# Designing a minibinder for a DUF3263 domain-containing protein

The target is a DUF3263 domain-containing protein from Actinomycetes.

Target sequence: MSSASSAEAVTRDEVADAPSDAGELTEQEQQILALERQWWKYAGAKDQAISDQLGISAVSYYQLLNRLIDSEAALAHDPMLVKRLRRQRDARQRARASRR

Starting binder sequence: NEEDERELLRARRLFEEVLRKARRAARRTRRRSRGASARTRRRRLRRLLRFYIDVLYQIFDTHYGTMESPRVKARLRAAVEEAVRQAAALAR

Predicted structure:
Amino acid sequence: MSSASSAEAVTRDEVADAPSDAGELTEQEQQILALERQWWKYAGAKDQAISDQLGISAVSYYQLLNRLIDSEAALAHDPMLVKRLRRQRDARQRARASRR
Amino acid sequence: NEEDERELLRARRLFEEVLRKARRAARRTRRRSRGASARTRRRRLRRLLRFYIDVLYQIFDTHYGTMESPRVKARLRAAVEEAVRQAAALAR
């Protein structure tokens, strides 16, 4: 899998060989995942942290999060978190979309 | 409990914001689809609206999980189901 290395130095894309498990998310995307790792007693407190740390509305945050958890970069970055978020979304959608 | 009531009001405002965005996006999609068949336009709208409906449910789940009062939880569920019906209707 690694090509060289050298670059590994050379690398970037990989040589980094680093497993891409960390490498491709923007700073904002990493902040979104960090906020999802935290526990929030009330949704209003989360909304305030989103505004304070990211400067965006809660609606924009959730739009970005939904795209982010489908990306391979996010999965590589924090597989357990992303898999949990995907399962939670899928379970909620399935329960609500059932044909009654 | 008054905290649950505040969370309900906040979530309802967020649902309305999502619906306003969805309506604008649906209008743009209809304009871009003026030469397309009705079937193609409906398909494009449904794809767009799935995204907004996912956002509505994510807001619902975030607020629902912190609430204690069964009455307020039921009102939140009714509110998100109404918002989803309005969003889905935009694909007609």

All structures and binding effects described here are predicted by computation; none is measured in a laboratory.

1. Q: What does Arg50Gln, in the binder's second helix, do? A: Computed binding goes up. Arg50 has no lasting contact with the target, and Gln50 only grazes target Gln93. The benefit may therefore come from removing a positive charge near target Arg96. This design becomes the template, the best so far and the base for further mutations.

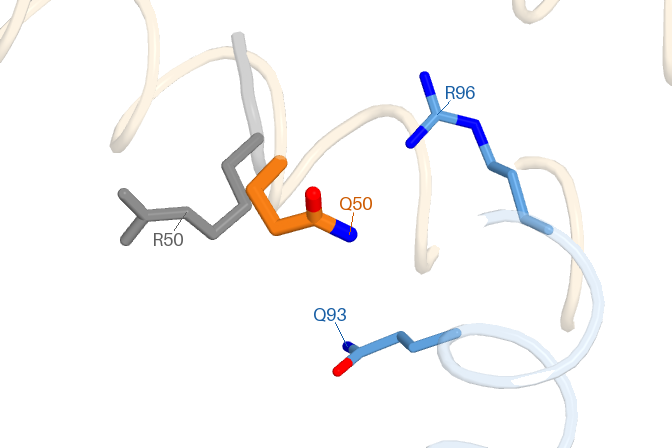
Arg50Gln, with the old side chain in gray, the new one in orange, and target Gln93 and Arg96 in blue. These views use one predicted model apiece and draw its polar contacts as dashes; some don't hold up in repeat predictions, and the text doesn't count them.

2. Q: How does Val84Leu, in the binder's third helix, fare? A: It scores below the template and is dropped. Val84 brushes target Arg96, whereas the longer leucine finds no stable partner. Binder Gln58 also loses its hydrogen bond to target Asn66. The extra bulk may shift the helices, but these small contact changes leave the cause uncertain.

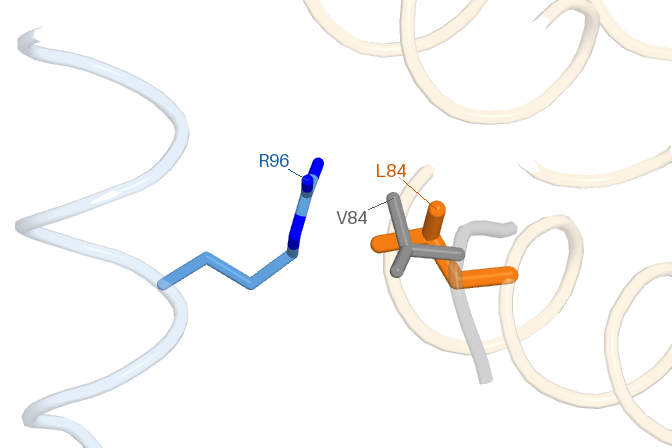
Val84Leu, shown with target Arg96.

3. Q: What follows from Ala88Glu, one turn further along that helix? A: The result is a large predicted gain, and this design becomes the template. Alanine makes no persistent contact, while glutamate reaches target Arg96 and forms a salt bridge, the likely source of the gain. Around target Arg92, binder Phe60 gains packing, Asp61 loses it, and Arg77 brings a like charge close.

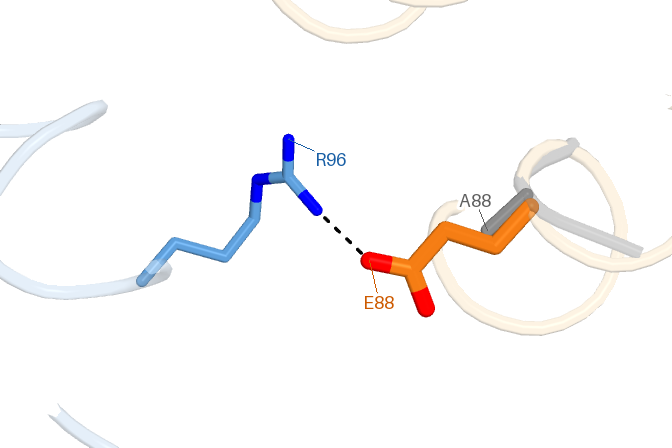
Ala88Glu and target Arg96, with the old binder laid onto the new pose.

4. Q: What happens with Glu3Phe + Phe51Tyr, in the first and second helices? A: Computed binding goes down sharply, so the template stays. Position 3 rests against target Tyr42 either way. Phe51 lies against target Gln63, Asn66 and Arg67; tyrosine adds a hydrogen bond to the Gln63 backbone but gives up Arg67. Binder Glu7 also loses its hydrogen bond to the backbone of target Gly44. Either mutation could be responsible.

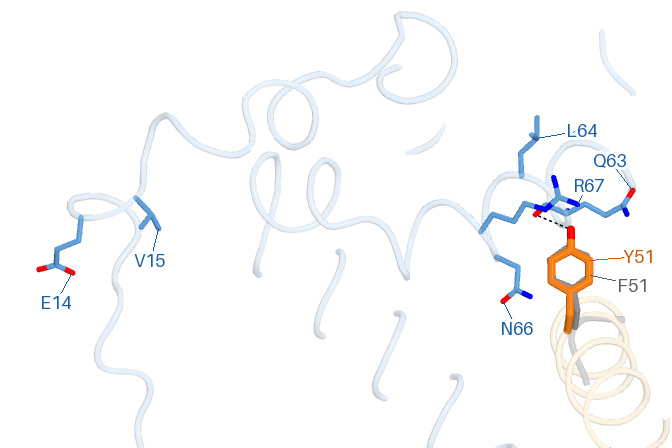
Phe51Tyr among target residues including Gln63, Asn66 and Arg67.

5. Q: How does Glu3Arg + Tyr57Phe, in the same two helices, compare? A: It scores about level with the template and is not kept. Arg3 still meets target Tyr42 despite the charge reversal. Tyr57 contacts target Arg92, and Phe57, lacking the hydroxyl, contacts both Arg92 and Arg96. The hydrogen bond from binder Gln58 to target Asn66 disappears again, which suggests that its loss alone does not explain design 2.

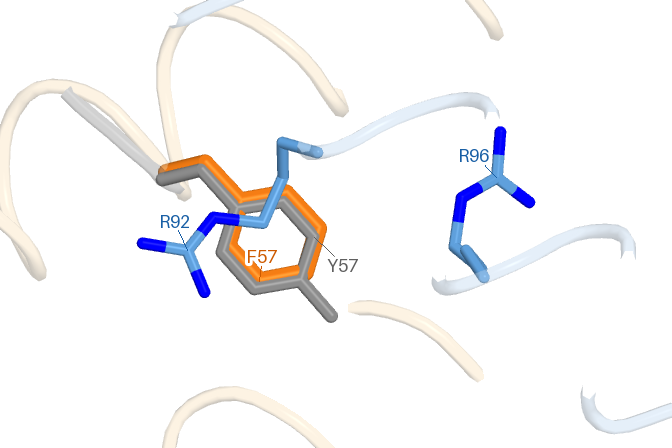
Tyr57Phe beside target Arg92 and Arg96.

6. Q: What is the effect of Arg10Glu + Glu17Phe, both in the first helix? A: The pair is predicted to destabilize the complex greatly and is discarded. In the template, Arg10 sits against target Gly44, and Glu17 against target Val59. The mutated binder cannot be placed reliably, so its contacts are unknown. Repulsion between Glu10 and nearby target Asp47 is plausible, but the bulky Phe17 could also contribute.

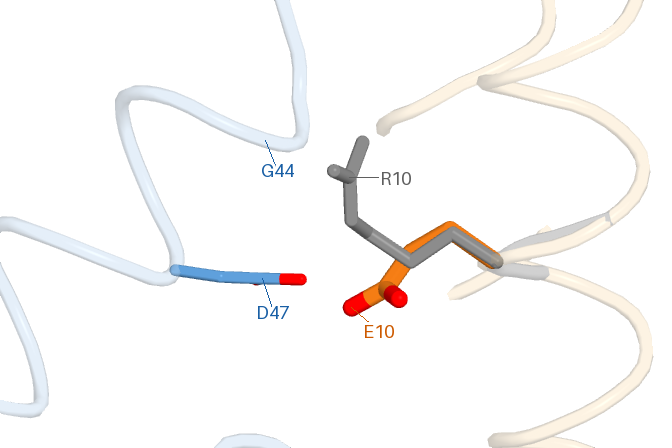
Arg10Glu laid onto the earlier design's pose, with target Gly44 and Asp47.

7. Q: Where does Phe51Gln + Val55Gln, on neighboring turns of the second helix, rank? A: It scores far below the template, which is retained. Phe51 spans target Gln63, Asn66 and Arg67, but Gln51 only skims Asn66 and loses the backbone hydrogen bond to it. Val55 touches target Tyr62 and Gln63, while Gln55 keeps only Gln63. Although these target residues are polar, their rings and carbon chains appear to favor hydrophobic partners. The share of each mutation is unresolved.

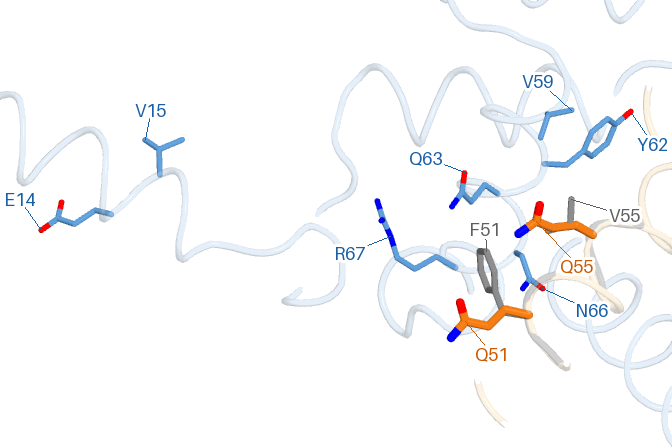
Phe51Gln + Val55Gln, with target residues including Tyr62, Gln63, Asn66 and Arg67.

8. Q: What comes of Asp54Thr + Gln58Val, also in the second helix? A: There is a large predicted loss, and neither mutation is kept. Asp54 leans on target Arg89 and hydrogen-bonds to Gln93, while Gln58 contacts target Tyr62 and hydrogen-bonds to Asn66. The new design has no dependable binding geometry to compare. Both replacements branch close to the backbone, which tends to disfavor helices, so strain and lost contacts are both possible causes.

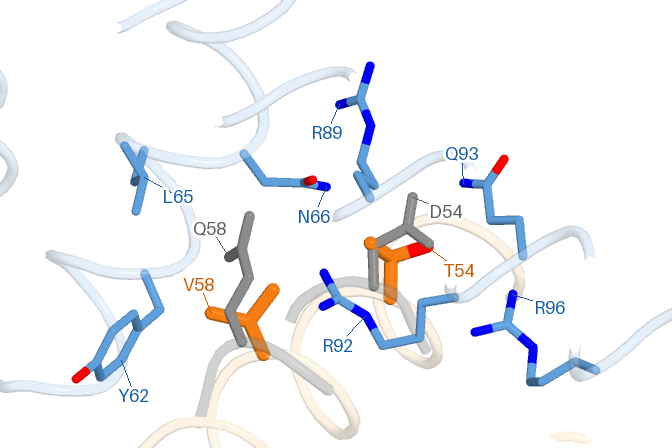
Asp54Thr + Gln58Val, with target residues including Tyr62, Asn66, Arg89 and Gln93.

9. Q: How does Glu3Gln + Gln58Leu, in the first and second helices, fare? A: This design is predicted to bind more tightly and becomes the template. Position 3 stays against target Tyr42. Leu58 cannot make glutamine's hydrogen bond, but it still touches target Tyr62 and Asn66 and adds Leu65 and Ile69. Binder Val55 also gains contact with target Asn66, and binder Val84 with target Arg96. Covering a hydrophobic patch is the likeliest explanation, although Gln58Leu is not tested alone.

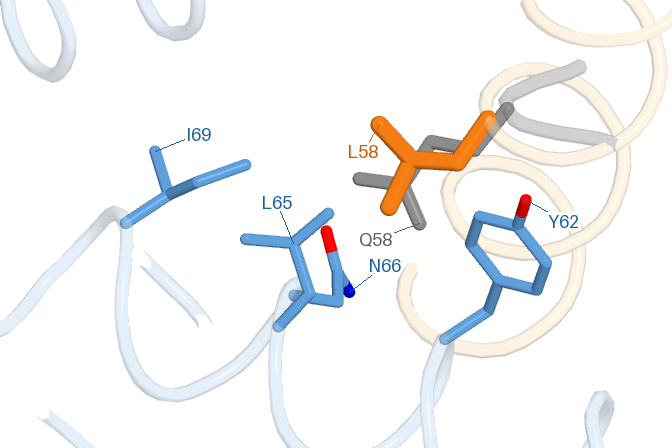
Gln58Leu with target Tyr62, Leu65, Asn66 and Ile69.

10. Q: What does Leu48Val + Leu49Val, in the second helix, do? A: Computed binding is essentially unchanged, and the template stands. Neither position engages the target consistently before or after, which probably explains why shortening these side chains matters little.

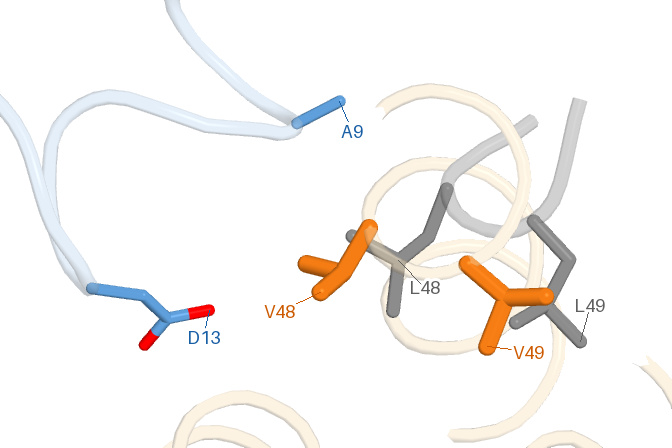
Leu48Val + Leu49Val, shown with target Ala9 and Asp13.

11. Q: What happens with Leu14Tyr, in the first helix? A: It brings no clear predicted gain or loss, so leucine stays. Tyrosine preserves the contacts with target Ala58 and Val59 and hydrogen-bonds to Asp47. Binder Arg10 gains a salt bridge to that aspartate, and binder Lys21 meets target Gln63. However, binder Glu7 loses its hydrogen bond to the target Ala43 backbone, and binder Val84 leaves target Arg96. These changes may cancel out.

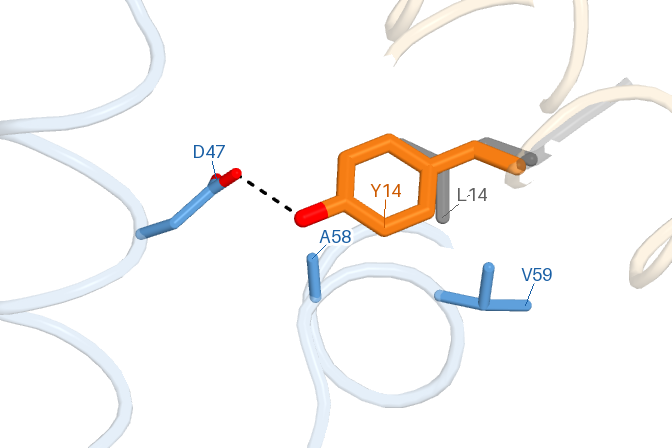
Leu14Tyr with target Asp47, Ala58 and Val59.

12. Q: How does Gln3Met + His63Phe, in the first and second helices, compare? A: It scores about the same as the template and is set aside. Position 3 keeps target Tyr42 as its partner and position 63 keeps target Ala43, while binder Val84 loses touch with target Arg96. The more hydrophobic side chains reach nothing new.

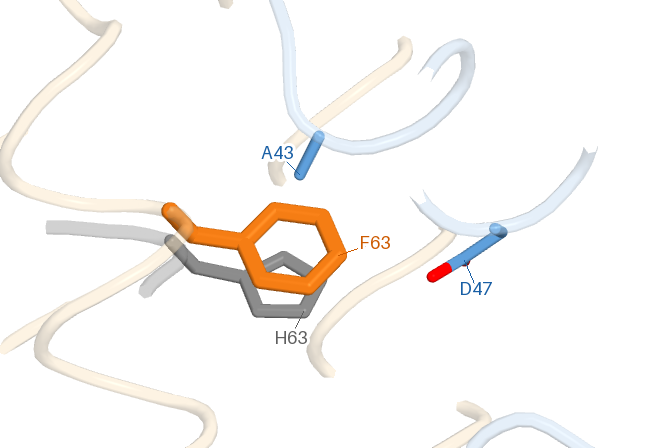
His63Phe beside target Ala43 and Asp47.

13. Q: What is the effect of Leu9Arg, in the first helix? A: Predicted binding hardly moves, and the mutation is not carried forward. Neither leucine nor arginine holds a contact with the target, so the added charge is probably too distant to matter.

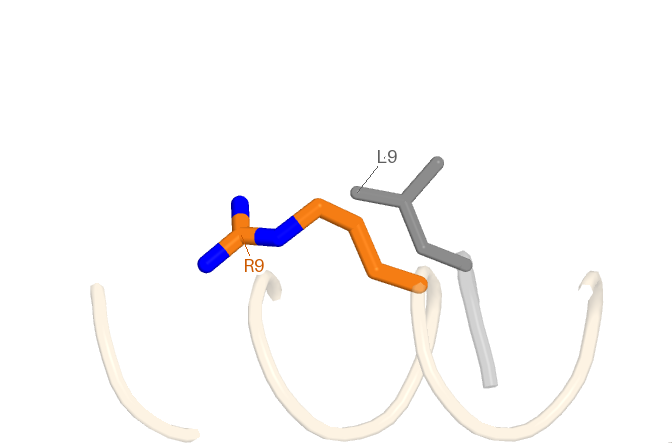
Leu9Arg, with no target residue near enough to draw.

14. Q: What does Leu49Val, in the second helix, do alone? A: The complex is predicted to be about as stable as before, and the template remains. As in design 10, neither side chain has a regular partner on the target.

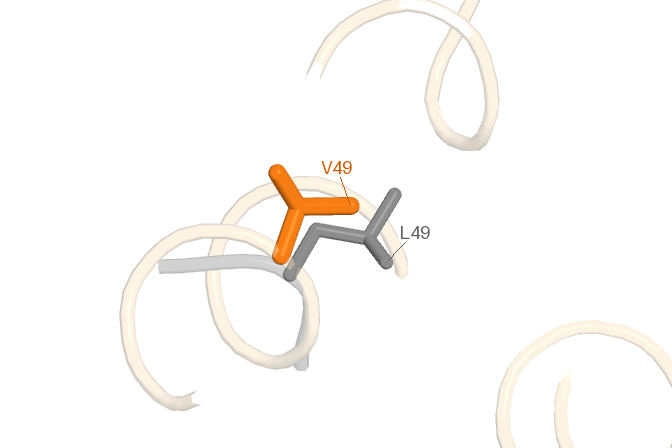
Leu49Val, with no target residue within drawing range.

15. Q: Where does Gln50Glu + Tyr52Phe, both in the second helix, rank? A: It scores alongside the template and is not adopted. In the template, Gln50 touches target Gln93 and hydrogen-bonds to Arg96; Glu50 instead forms salt bridges with target Arg96 and Arg100. Position 52 grazes target Gln63 either way, and Val10 too as phenylalanine. Binder His63 gains contact with target Lys46 and a hydrogen bond to Asp47, but binder Glu7 loses its hydrogen bonds to the backbone of target Ala43 and Gly44. That loss may offset the new interactions.

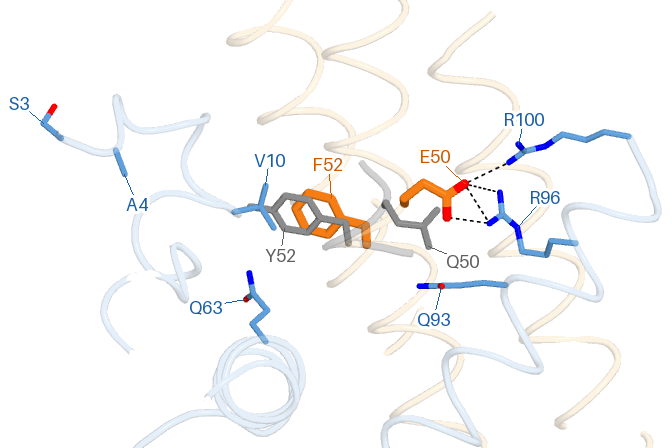
Gln50Glu + Tyr52Phe, with target residues including Gln63, Gln93, Arg96 and Arg100.

16. Q: What follows from Glu17Asp + Glu81Leu, in the first and third helices? A: Computed binding holds about steady, and the template is kept. Glu17 lies against target Val59, which the shorter aspartate scarcely reaches, and position 81 has no stable contact in either form. Binder Leu14 parts from target Val59, and binder Val84 from target Arg96, apparently at little cost.

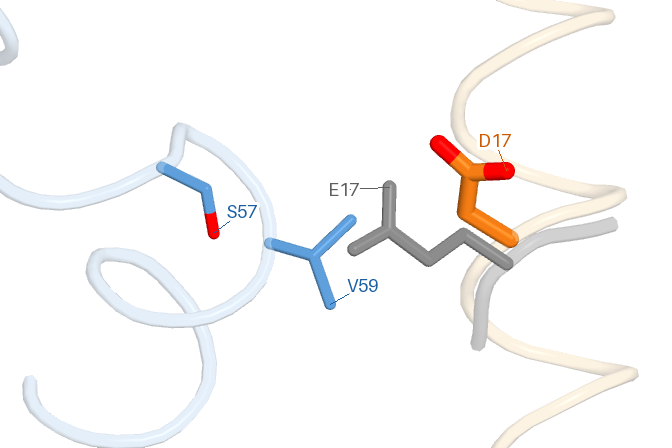
Glu17Asp with target Ser57 and Val59.

The best design overall is design 9, which carries Glu3Gln + Arg50Gln + Gln58Leu + Ala88Glu. It is predicted to bind far more tightly than the starting binder, and its interface is modelled with confidence.

Final binder sequence: NEQDERELLRARRLFEEVLRKARRAARRTRRRSRGASARTRRRRLRRLLQFYIDVLYLIFDTHYGTMESPRVKARLRAAVEEAVRQAEALAR

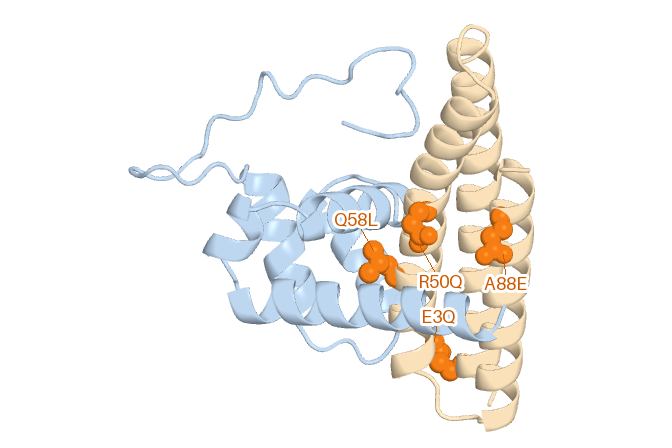
The whole final complex, with the target in pale blue, the binder in pale orange, and side chains that differ from the start as orange spheres.

The predictions favor a hydrophobic face on the binder's second helix. Phe51, Val55, Leu58 and Ile59 together cover target Tyr62, Gln63, Leu65, Asn66, Arg67 and Ile69. Opposite the target's arginine-rich stretch, they favor acidic or neutral side chains. Binder Glu88, the clearest single gain, pairs with target Arg96 and Arg100, and binder Asp61 pairs with target Arg92. Binder Asp54 hydrogen-bonds to target Gln93, and position 50 does better as glutamine than as arginine.

On the binder's first helix, the favored design keeps Glu7 hydrogen-bonded to the backbone of target Ala43 and Gly44, with Arg10 alongside and Leu14 over target Ala58 and Val59. Binder positions 9, 48, 49 and 81 appear to offer little, and position 3 meets target Tyr42 with every side chain tried.

The predictions argue against leucine at binder position 84, and strongly against Glu3Phe + Phe51Tyr, Arg10Glu + Glu17Phe, Phe51Gln + Val55Gln and Asp54Thr + Gln58Val, each judged only as a pair. They also favor weighing the whole interface, since a new hydrogen bond or salt bridge can come with lost contacts elsewhere and leave computed binding unchanged.